# Tuning a nanobody against a calcineurin-like phosphoesterase domain

We begin with a nanobody of 123 residues, resting mainly by its CDR2 and CDR3 loops on a calcineurin-like phosphoesterase domain-containing protein from Desulforamulus ferrireducens. Every structure and binding effect here comes from computation, and none from experiment.

The target: MLGRIFIPPTLLESTEKKVLHLSDTPTTLYPAIQQLISSLKPDVVIHTGDLADDIKLENNPHLLAYYSRSIVPLLAALENSQAEQLFIVPGNHDHVDVITQHIQKIELLPEGSQLQIGCSTFGLAHRLKKLPQQAEFHLYGHNFRQPLHEQQDAHYLNGLNHIHVILLPSNRIFKISYPWSTNHDRRMTKNLPKTI

The starting nanobody: QVQLVETGGGLVQAGGSLRLSCAASGSTSNLRVAGWFRQAPGKEREFVATISLRFGATYYADSVKGRFTISRDNGKNMVYLQMHSLKPEDTAIYYCAAEYKYLDPRAEYYDYWGQGTQVTVSS

Co-folded model of the target and the binder:
């Protein structure tokens, strides 16, 4: 119950293709993500990196075994979903070799990848500066920075700020709030556990 | 198990265009990724472009963005590199590569390679 993600009824009733965008997910969010996927039934899921953001693996490489166990519920929720397409753009706190041990349907993409879904183009990166130059939708995360120079007629969607659902072909964008505790659980301050 | 054969190389003037083709044969049904690399004489092999065979996601080296386009035709087991606005520094042997795993720009992640096709761009 605590930390449930609210889905607007209009979005649930839509028959359009649903593209779900997530980023920088703490492990405490995983039950809410599983419920979101089960209710929304997205056709495409794109995670723009940092799968277990509360672990901060880049700064805590000794936690690799804990990271490996901790990401399994998220990867399983994605793999077992009805989504036709599943993409992860690994972030600075991810370990690609560990992720690949747990995936079959999920496709890993490097930062700066371009993707066409229906008639719409998507630029994908974890970091804003790694986004490709041209796309209708730019999906990223990592931090709260905003673009200094925006492409005209493009949408820049920071998955750290919101969960996004994009409806195709209408190109409608729904910005869905993360649970209020999400930034605390991401350890946006230096309150890392001493040992795990 | 997988054989890759590149075609379409040749001599072209600067500013010109070429289209490279890569035909895949053998155990191709589980291939997930294809890419193009190039190597000039005396230089290291350089990443050019890669494509997801299932979903068409693409990634390009900075040196070719906006000039080159990678594409695929899964029905024919073909991958293409359309090159425009060619420069003398694009002169190299171009190699097709393929892999079963995931999209990566590093050559060490590709298990299957073609023999290469020469592209020469004159000034």
């Amino acid at each position: 119950m605590l930390g449930r993600i609210f889905i607007p009824p209009t979005l649930l009733e839509s028959t359009e293709k649903k593209v779900l965008h997530l980023s920088d997910t703490p492990t405490t969010l995983y039950p809410a993500i599983q419920q979101l996927i089960s209710s929304l039934k997205p056709d495409v899921v794109i995670h723009t990196g940092d799968l277990a953001d509360d672990i901060k693996l880049e700064n805590n490489p000794h936690l690799l075994a804990y990271y490996s166990r901790s990401i399994v519920p998220l990867l399983a929720a994605l793999e077992n979903s009805q989504a036709e397409q599943l993409f992860i753009v690994p972030g600075n706190h991810d370990h690609v070799d560990v992720i690949t041990q747990h995936i079959q349907k999920i496709e890993l993409l490097p930062e700066g990848s371009q993707l066409q879904i229906g008639c719409s183009t998507f630029g994908l990166a974890h970091r804003l500066k790694k986004l490709p130059q041209q796309a209708e939708f730019h999906l990223y995360g990592h931090n709260f920075r905003q673009p200094l120079h925006e492409q005209q007629d493009a949408h820049y969607l920071n998955g750290l700020n919101h969960i996004h659902v994009i409806l195709l072909p209408s190109n409608r964008i729904f910005k869905i709030s993360y649970p209020w505790s999400t930034n605390h659980d991401r350890r946006m301050t230096k309150n890392l556990p001493k040992t795990i | 198990q997988v054989q890759l054969v590149e075609t379409g190389g040749g001599l072209v003037q600067a500013g010109g265009s070429l289209r490279l083709s890569c035909a895949a044969s053998g155990s191709t049904s589980n291939l997930r990724v294809a890419g193009w690399f190039r190597q000039a004489p005396g230089k290291e092999r350089e990443f050019v472009a890669t494509i997801s065979l299932r979903f068409g996601a693409t990634y390009y080296a900075d040196s070719v963005k906006g000039r080159f386009t990678i594409s695929r035709d899964n029905g024919k087991n073909m991958v293409y590199l359309q090159m425009h606005s060619l420069k003398p520094e694009d002169t190299a042997i171009y190699y097709c590569a393929a892999e079963y795993k995931y999209l990566d720009p590093r050559a060490e992640y590709y298990d299957y390679w073609g023999q290469g096709t020469q592209v020469t761009v004159s000034s």

Numbering runs sequentially along each chain, without an antibody scheme. The nanobody straddles a target loop running from Q104 to E111. In CDR2, S52 hydrogen-bonds to the target's E107 and R54 forms a salt bridge with it, while F55, A57 and T58 meet the neighbouring strands. CDR3 reaches a target helix through Y102, and R32 in CDR1 hydrogen-bonds to the backbone of target Q104.

Each trial alters the working design, the best so far, and is compared with it.

## Trial 1: A57→L + L103→N

The binder's A57 lies against target L109 and L115, and its L103 against target L109 and P110. Swapping both is predicted to impair binding severely. No reliable pose emerges. Crowding at 57 or lost hydrophobic contact at 103 could be responsible, but this pair cannot tell us which.

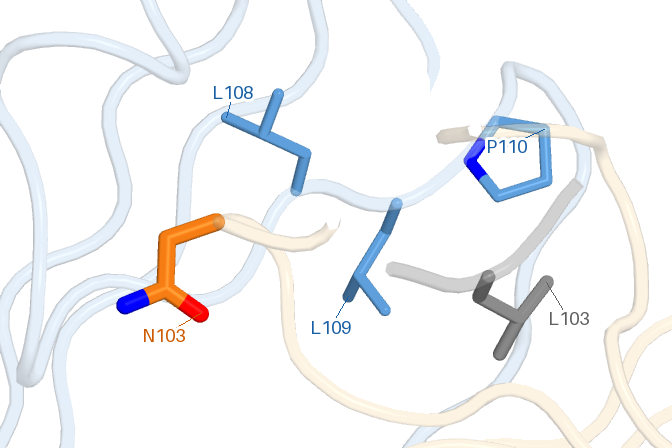
L103→N, laid onto the earlier pose by target L108, L109 and P110, with the old side chain gray, the new one orange and target residues blue. Here and below, any dashes link polar atoms that lie close in one sampled model; some don't hold up in repeat predictions, and the text doesn't count them.

## Trial 2: F55→I + T58→I

F55 rests on the target's Q85, F87 and E107, and T58 makes a backbone-to-backbone hydrogen bond with target Q114. The variant is predicted to bind far more weakly. Its placement is uncertain; losing the flat ring may matter, though the swaps are not separated.

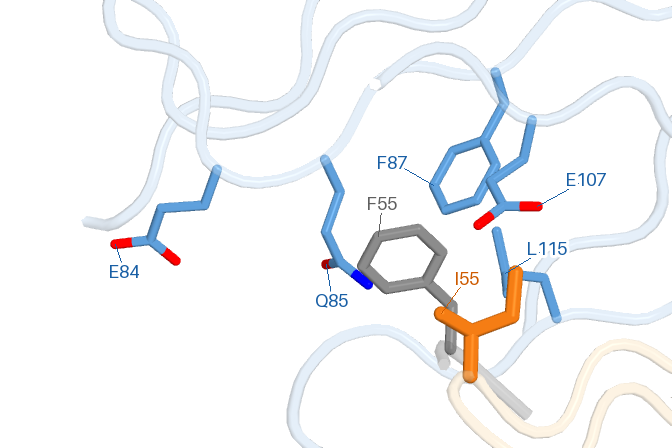
F55→I beside target Q85, F87 and E107.

## Trial 3: F55→Y

Now the ring on target Q85, F87 and E107 simply gains a hydroxyl. This is predicted to impair binding. Tyrosine keeps those contacts and even adds a hydrogen bond to the backbone of target K105. Perhaps that bond does not repay the cost of taking a polar group out of water.

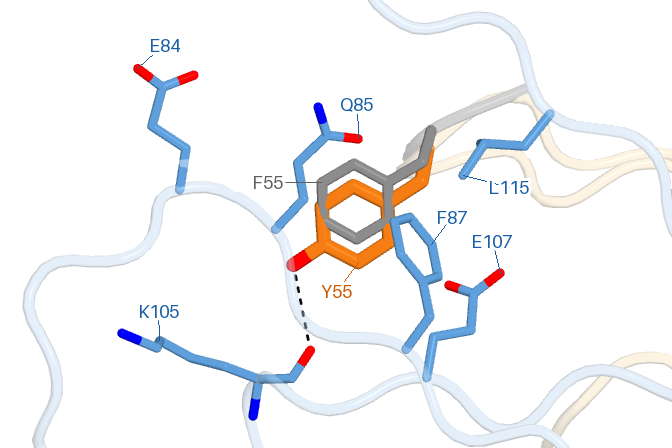
F55→Y with target Q85, F87, K105 and E107.

## Trial 4: T58→E + Y102→L

T58 pairs with the backbone of target Q114, while Y102 covers target V96, T100 and L108. Predicted binding is about the same, so neither swap is kept. The backbone bond survives, as it needs no particular side chain. Leucine gives up target T100, which the binder's K101 picks up, and R54 loses its bond to the backbone of target K105.

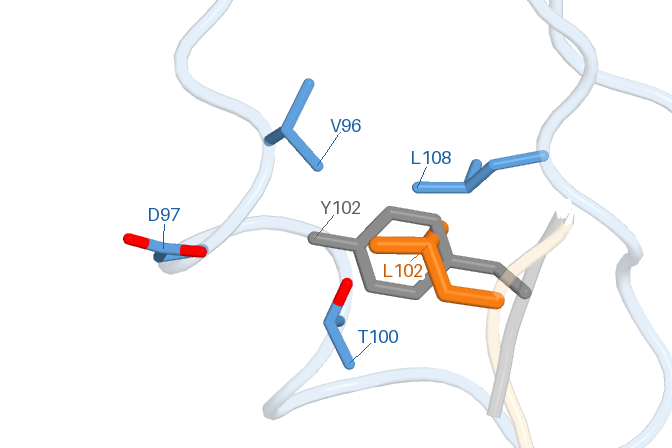
Y102→L facing target V96, T100 and L108.

## Trial 5: Y102→F + Y109→R

Y102 sits on target V96, T100 and L108, and the binder's Y109 only grazes target D97. The pair is predicted to improve binding, and both swaps enter the working design. Phenylalanine holds the same contacts, and arginine still only brushes D97. A less polar ring may suit that largely hydrophobic patch, or a positive charge may suit the nearby aspartate; we cannot divide the credit.

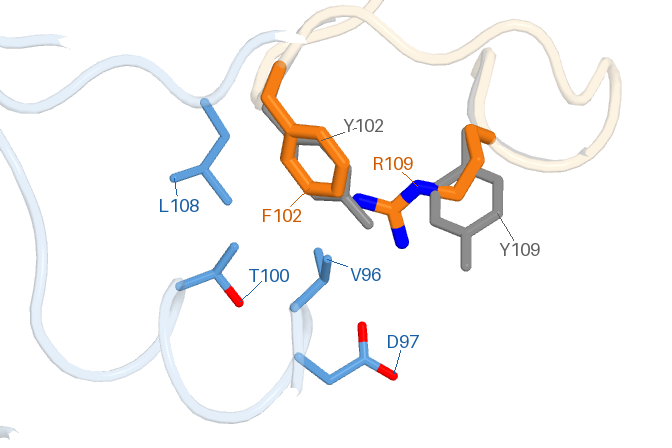
Y102→F + Y109→R with target V96, D97, T100 and L108.

## Trial 6: F55→V

Here a small branched side chain replaces the ring on target Q85, F87 and E107. The result is predicted to bind much more weakly. Valine misses Q85, and S52 loses its hydrogen bond to target E107, although R32 gains a salt bridge there. Valine is probably too short to cover this surface.

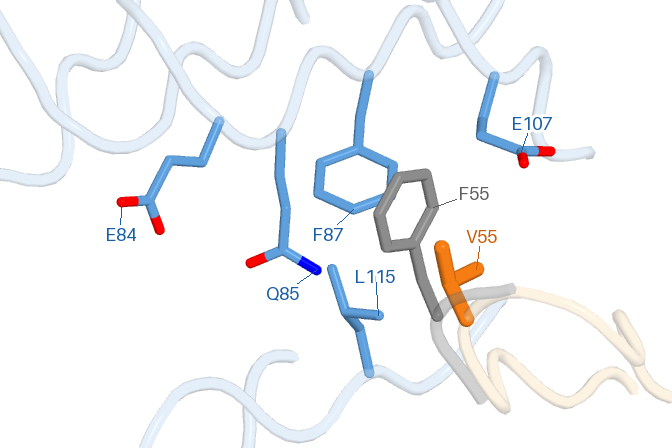
F55→V near target Q85, F87 and E107.

## Trial 7: F55→R

What about a long, charged side chain where the ring meets target Q85, F87 and E107? It is predicted to impair binding. Arginine reaches all three and hydrogen-bonds to the backbone of target E84. As with tyrosine, an extra polar contact seems a poor trade for a wholly nonpolar ring.

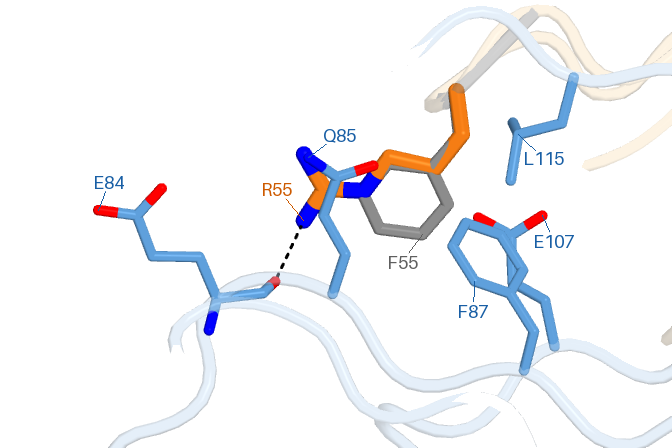
F55→R among target E84, Q85, F87 and E107.

## Trial 8: L103→A

This swap trims the leucine that touches target L109 and P110. Predicted binding hardly changes, and leucine stays. Alanine retains only P110, suggesting that this position's contact with L109 is dispensable.

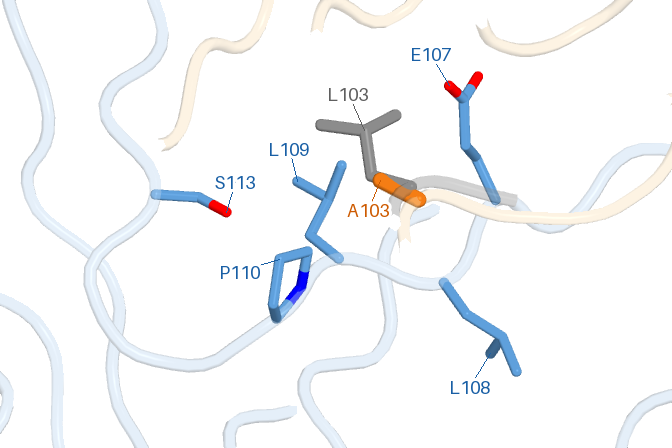
L103→A next to target L109 and P110.

## Trial 9: A57→D

A57 points its methyl group at target L109 and L115. Aspartate here is predicted to impair binding drastically. There is no dependable pose to inspect, but a larger, charged group would probably fit badly against two leucines.

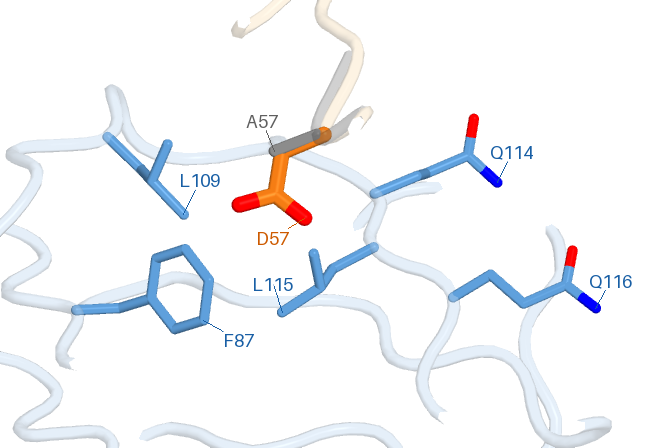
A57→D, laid onto the earlier pose by target L109 and L115.

## Trial 10: S52→A + F55→L

S52 hydrogen-bonds to target E107, and F55 packs against that residue, Q85 and F87. This variant is predicted to bind far more weakly. Leucine keeps the ring's partners, but alanine cannot make the hydrogen bond. A57 also slips off target L115, while R32 gains a bond to the backbone of target I106. Losing either the hydroxyl or the ring could explain the drop.

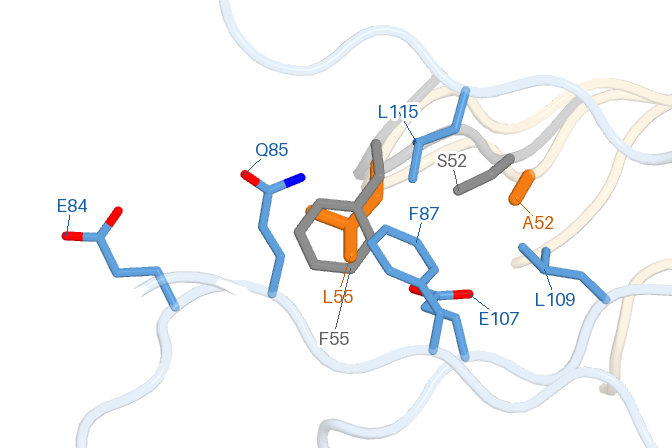
S52→A + F55→L around target Q85, F87 and E107.

## Trial 11: A57→L

We return to the alanine against target L109 and L115, this time swapping it alone. Leucine is predicted to impair binding heavily. Again no trustworthy pose appears. Since both a charged and a hydrophobic replacement fare badly, space is the likely limit, and this swap alone could account for trial 1.

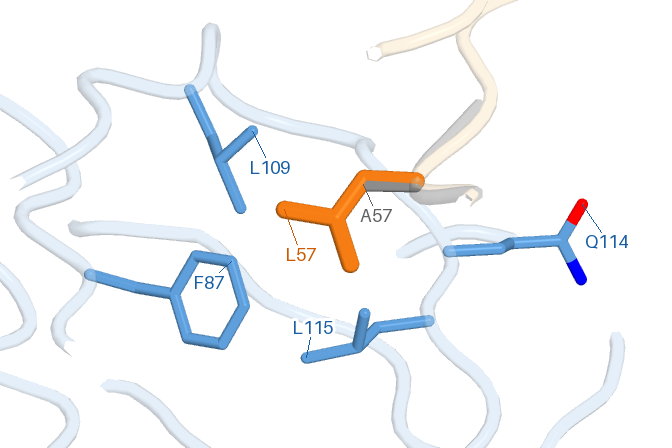
A57→L, overlaid on the earlier pose near target L109 and L115.

## Trial 12: F102→G + L103→M

F102 covers target V96, T100 and L108, with L103 alongside on target L109 and P110. Binding is predicted to stay roughly level, and the working design stands. Methionine preserves leucine's contacts, while glycine makes no lasting ones. The contacts do not explain why losing the ring costs so little.

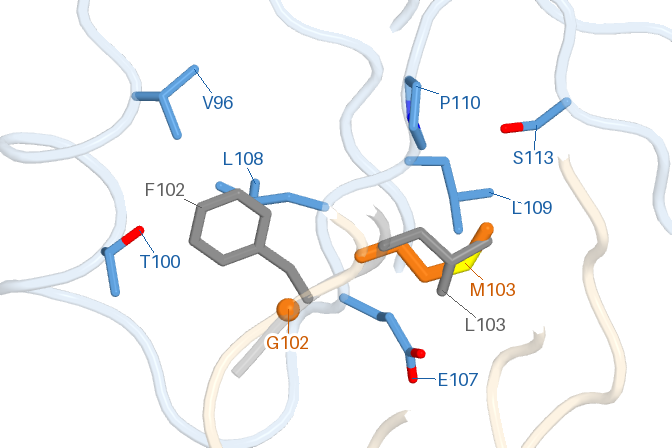
F102→G + L103→M with target V96, T100, L108, L109 and P110.

## Trial 13: E99→S

The binder's E99, in CDR3, has no steady contact with the target. With serine, the design is predicted to bind more tightly, and we carry the swap forward. Serine makes no steady contact either, but R32 gains a hydrogen bond to the backbone of target I106. Removing a negative charge might free that arginine or ease the approach to an acidic surface.

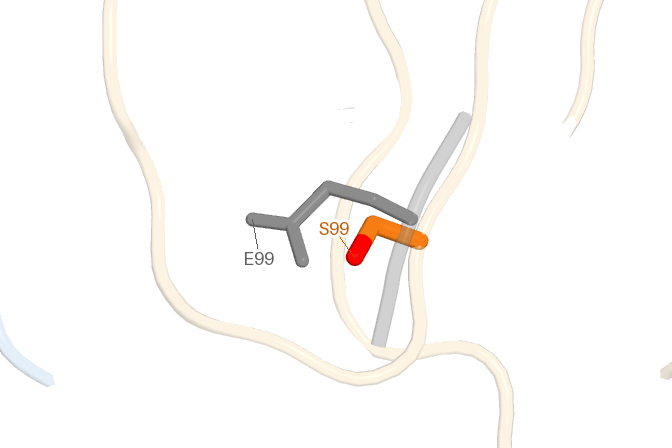
E99→S, with no target residue close enough to draw.

## Trial 14: L103→I

This swap moves the branch in the side chain touching target L109 and P110. It leaves predicted binding essentially unchanged and is not kept. Both contacts persist, though R32 loses its bond to target I106, so that bond may matter little.

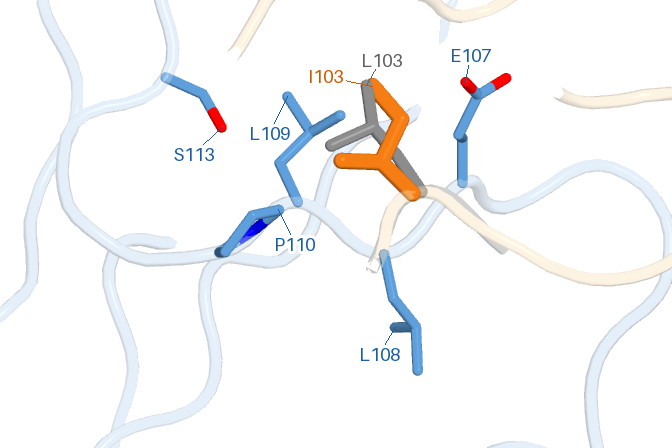
L103→I beside target L109 and P110.

## Trial 15: Y100→L + D104→T

Neither of these CDR3 residues touches the target consistently. Together the swaps are predicted to improve binding, and both join the working design. The new side chains also lack steady contacts, and R32's bond to target I106 disappears, so the contacts offer no explanation. Loop shape or the removal of another negative charge may be involved.

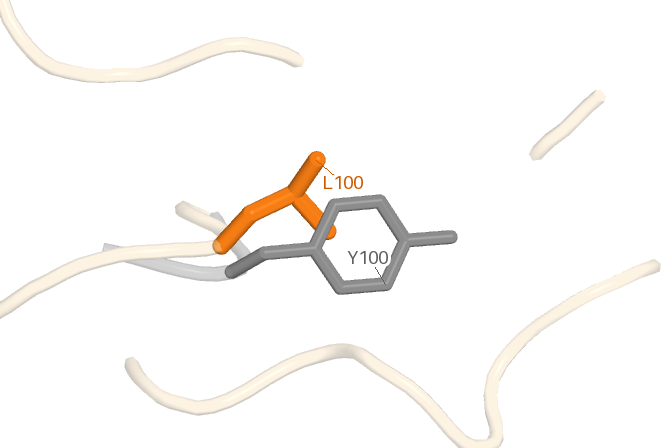
Y100→L, with no target residue near enough to show.

## Trial 16: F102→Y + L103→M

F102 now touches target V96 and L108, and L103 still meets target L109 and P110. The prediction is for much the same binding, so we keep neither swap. Tyrosine regains target T100 and methionine matches leucine's contacts. The hydroxyl at 102 appears to matter little in this setting.

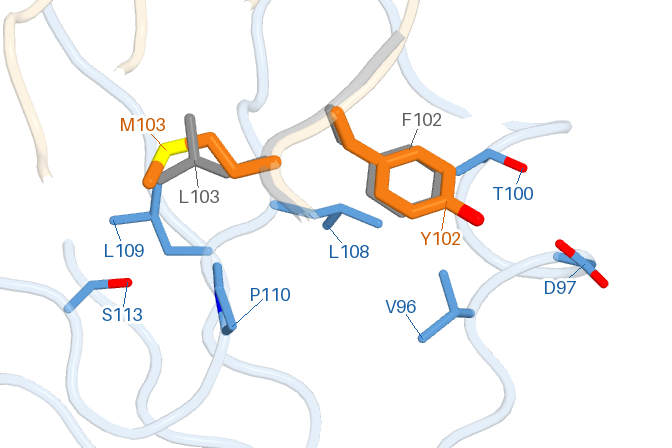
F102→Y + L103→M with target V96, T100, L108, L109 and P110.

## Trial 17: F55→W + A57→L

F55 lies on target Q85, F87 and E107, and A57 now on target L109 alone. Enlarging both is predicted to impair binding sharply. No convincing pose is found. Leucine at 57 was already very costly by itself, so we learn little about tryptophan.

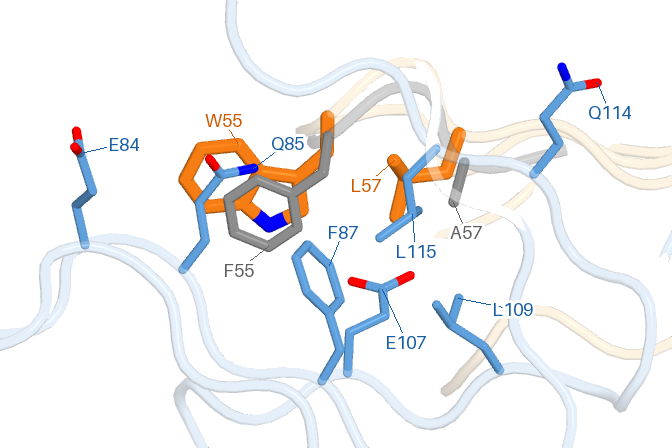
F55→W + A57→L near target Q85, F87, E107 and L109.

## Trial 18: F102→G + L103→I

Again we swap the ring on target V96 and L108 and the leucine on target L109 and P110. This combination is predicted to bind far more weakly. Glycine only skims L108, while isoleucine keeps both contacts. Each swap was tolerated earlier, so the cost may come from their pairing or from the CDR3 changes adopted since.

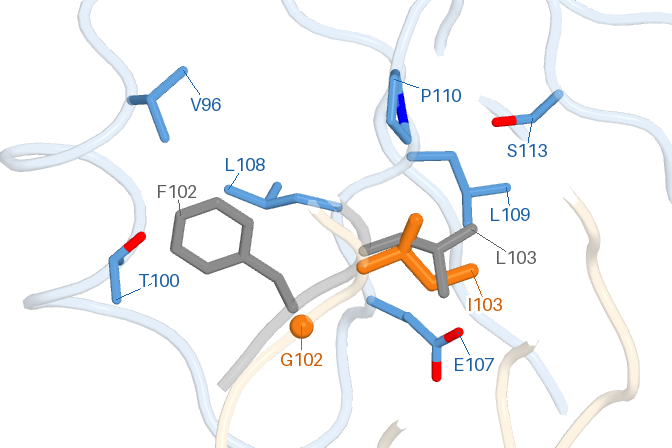
F102→G + L103→I by target V96, L108, L109 and P110.

## What this target wants

The best design comes from trial 15 and carries E99→S + Y100→L + Y102→F + D104→T + Y109→R, all in CDR3. It is predicted to bind far more tightly than the start, with a confidently modelled interface.

Its sequence: QVQLVETGGGLVQAGGSLRLSCAASGSTSNLRVAGWFRQAPGKEREFVATISLRFGATYYADSVKGRFTISRDNGKNMVYLQMHSLKPEDTAIYYCAASLKFLTPRAERYDYWGQGTQVTVSS

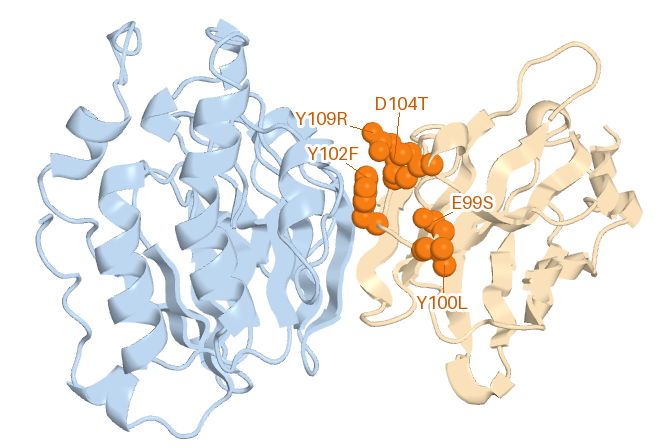
The final complex, with the target pale blue, the binder pale orange and side chains that differ from the start as orange spheres.

The predictions favor leaving CDR2 intact. They prefer phenylalanine at binder position 55, over target Q85, F87 and E107, and a small alanine at 57, against target L109. Around these, S52's hydroxyl and R54's positive charge engage target E107, T58 pairs with the backbone of target Q114, and Y59 covers target P110 to G112. R32 holds the backbone of target Q104. These supporting residues were never swapped alone, so their individual worth is less certain.

In CDR3, the predictions favor a hydrophobic residue at 102, over target V96 and L108, and accept several nonpolar side chains at 103. In the final model, the binder's P105 also rests on target P110, and R109 forms a salt bridge with target D97. Every predicted gain made CDR3 less negative, which suggests a charge preference without proving one.

What the predictions discourage is bulk or charge at 57, a shorter or more polar side chain at 55, even one that adds a hydrogen bond, and counting on glycine at 102 to be harmless.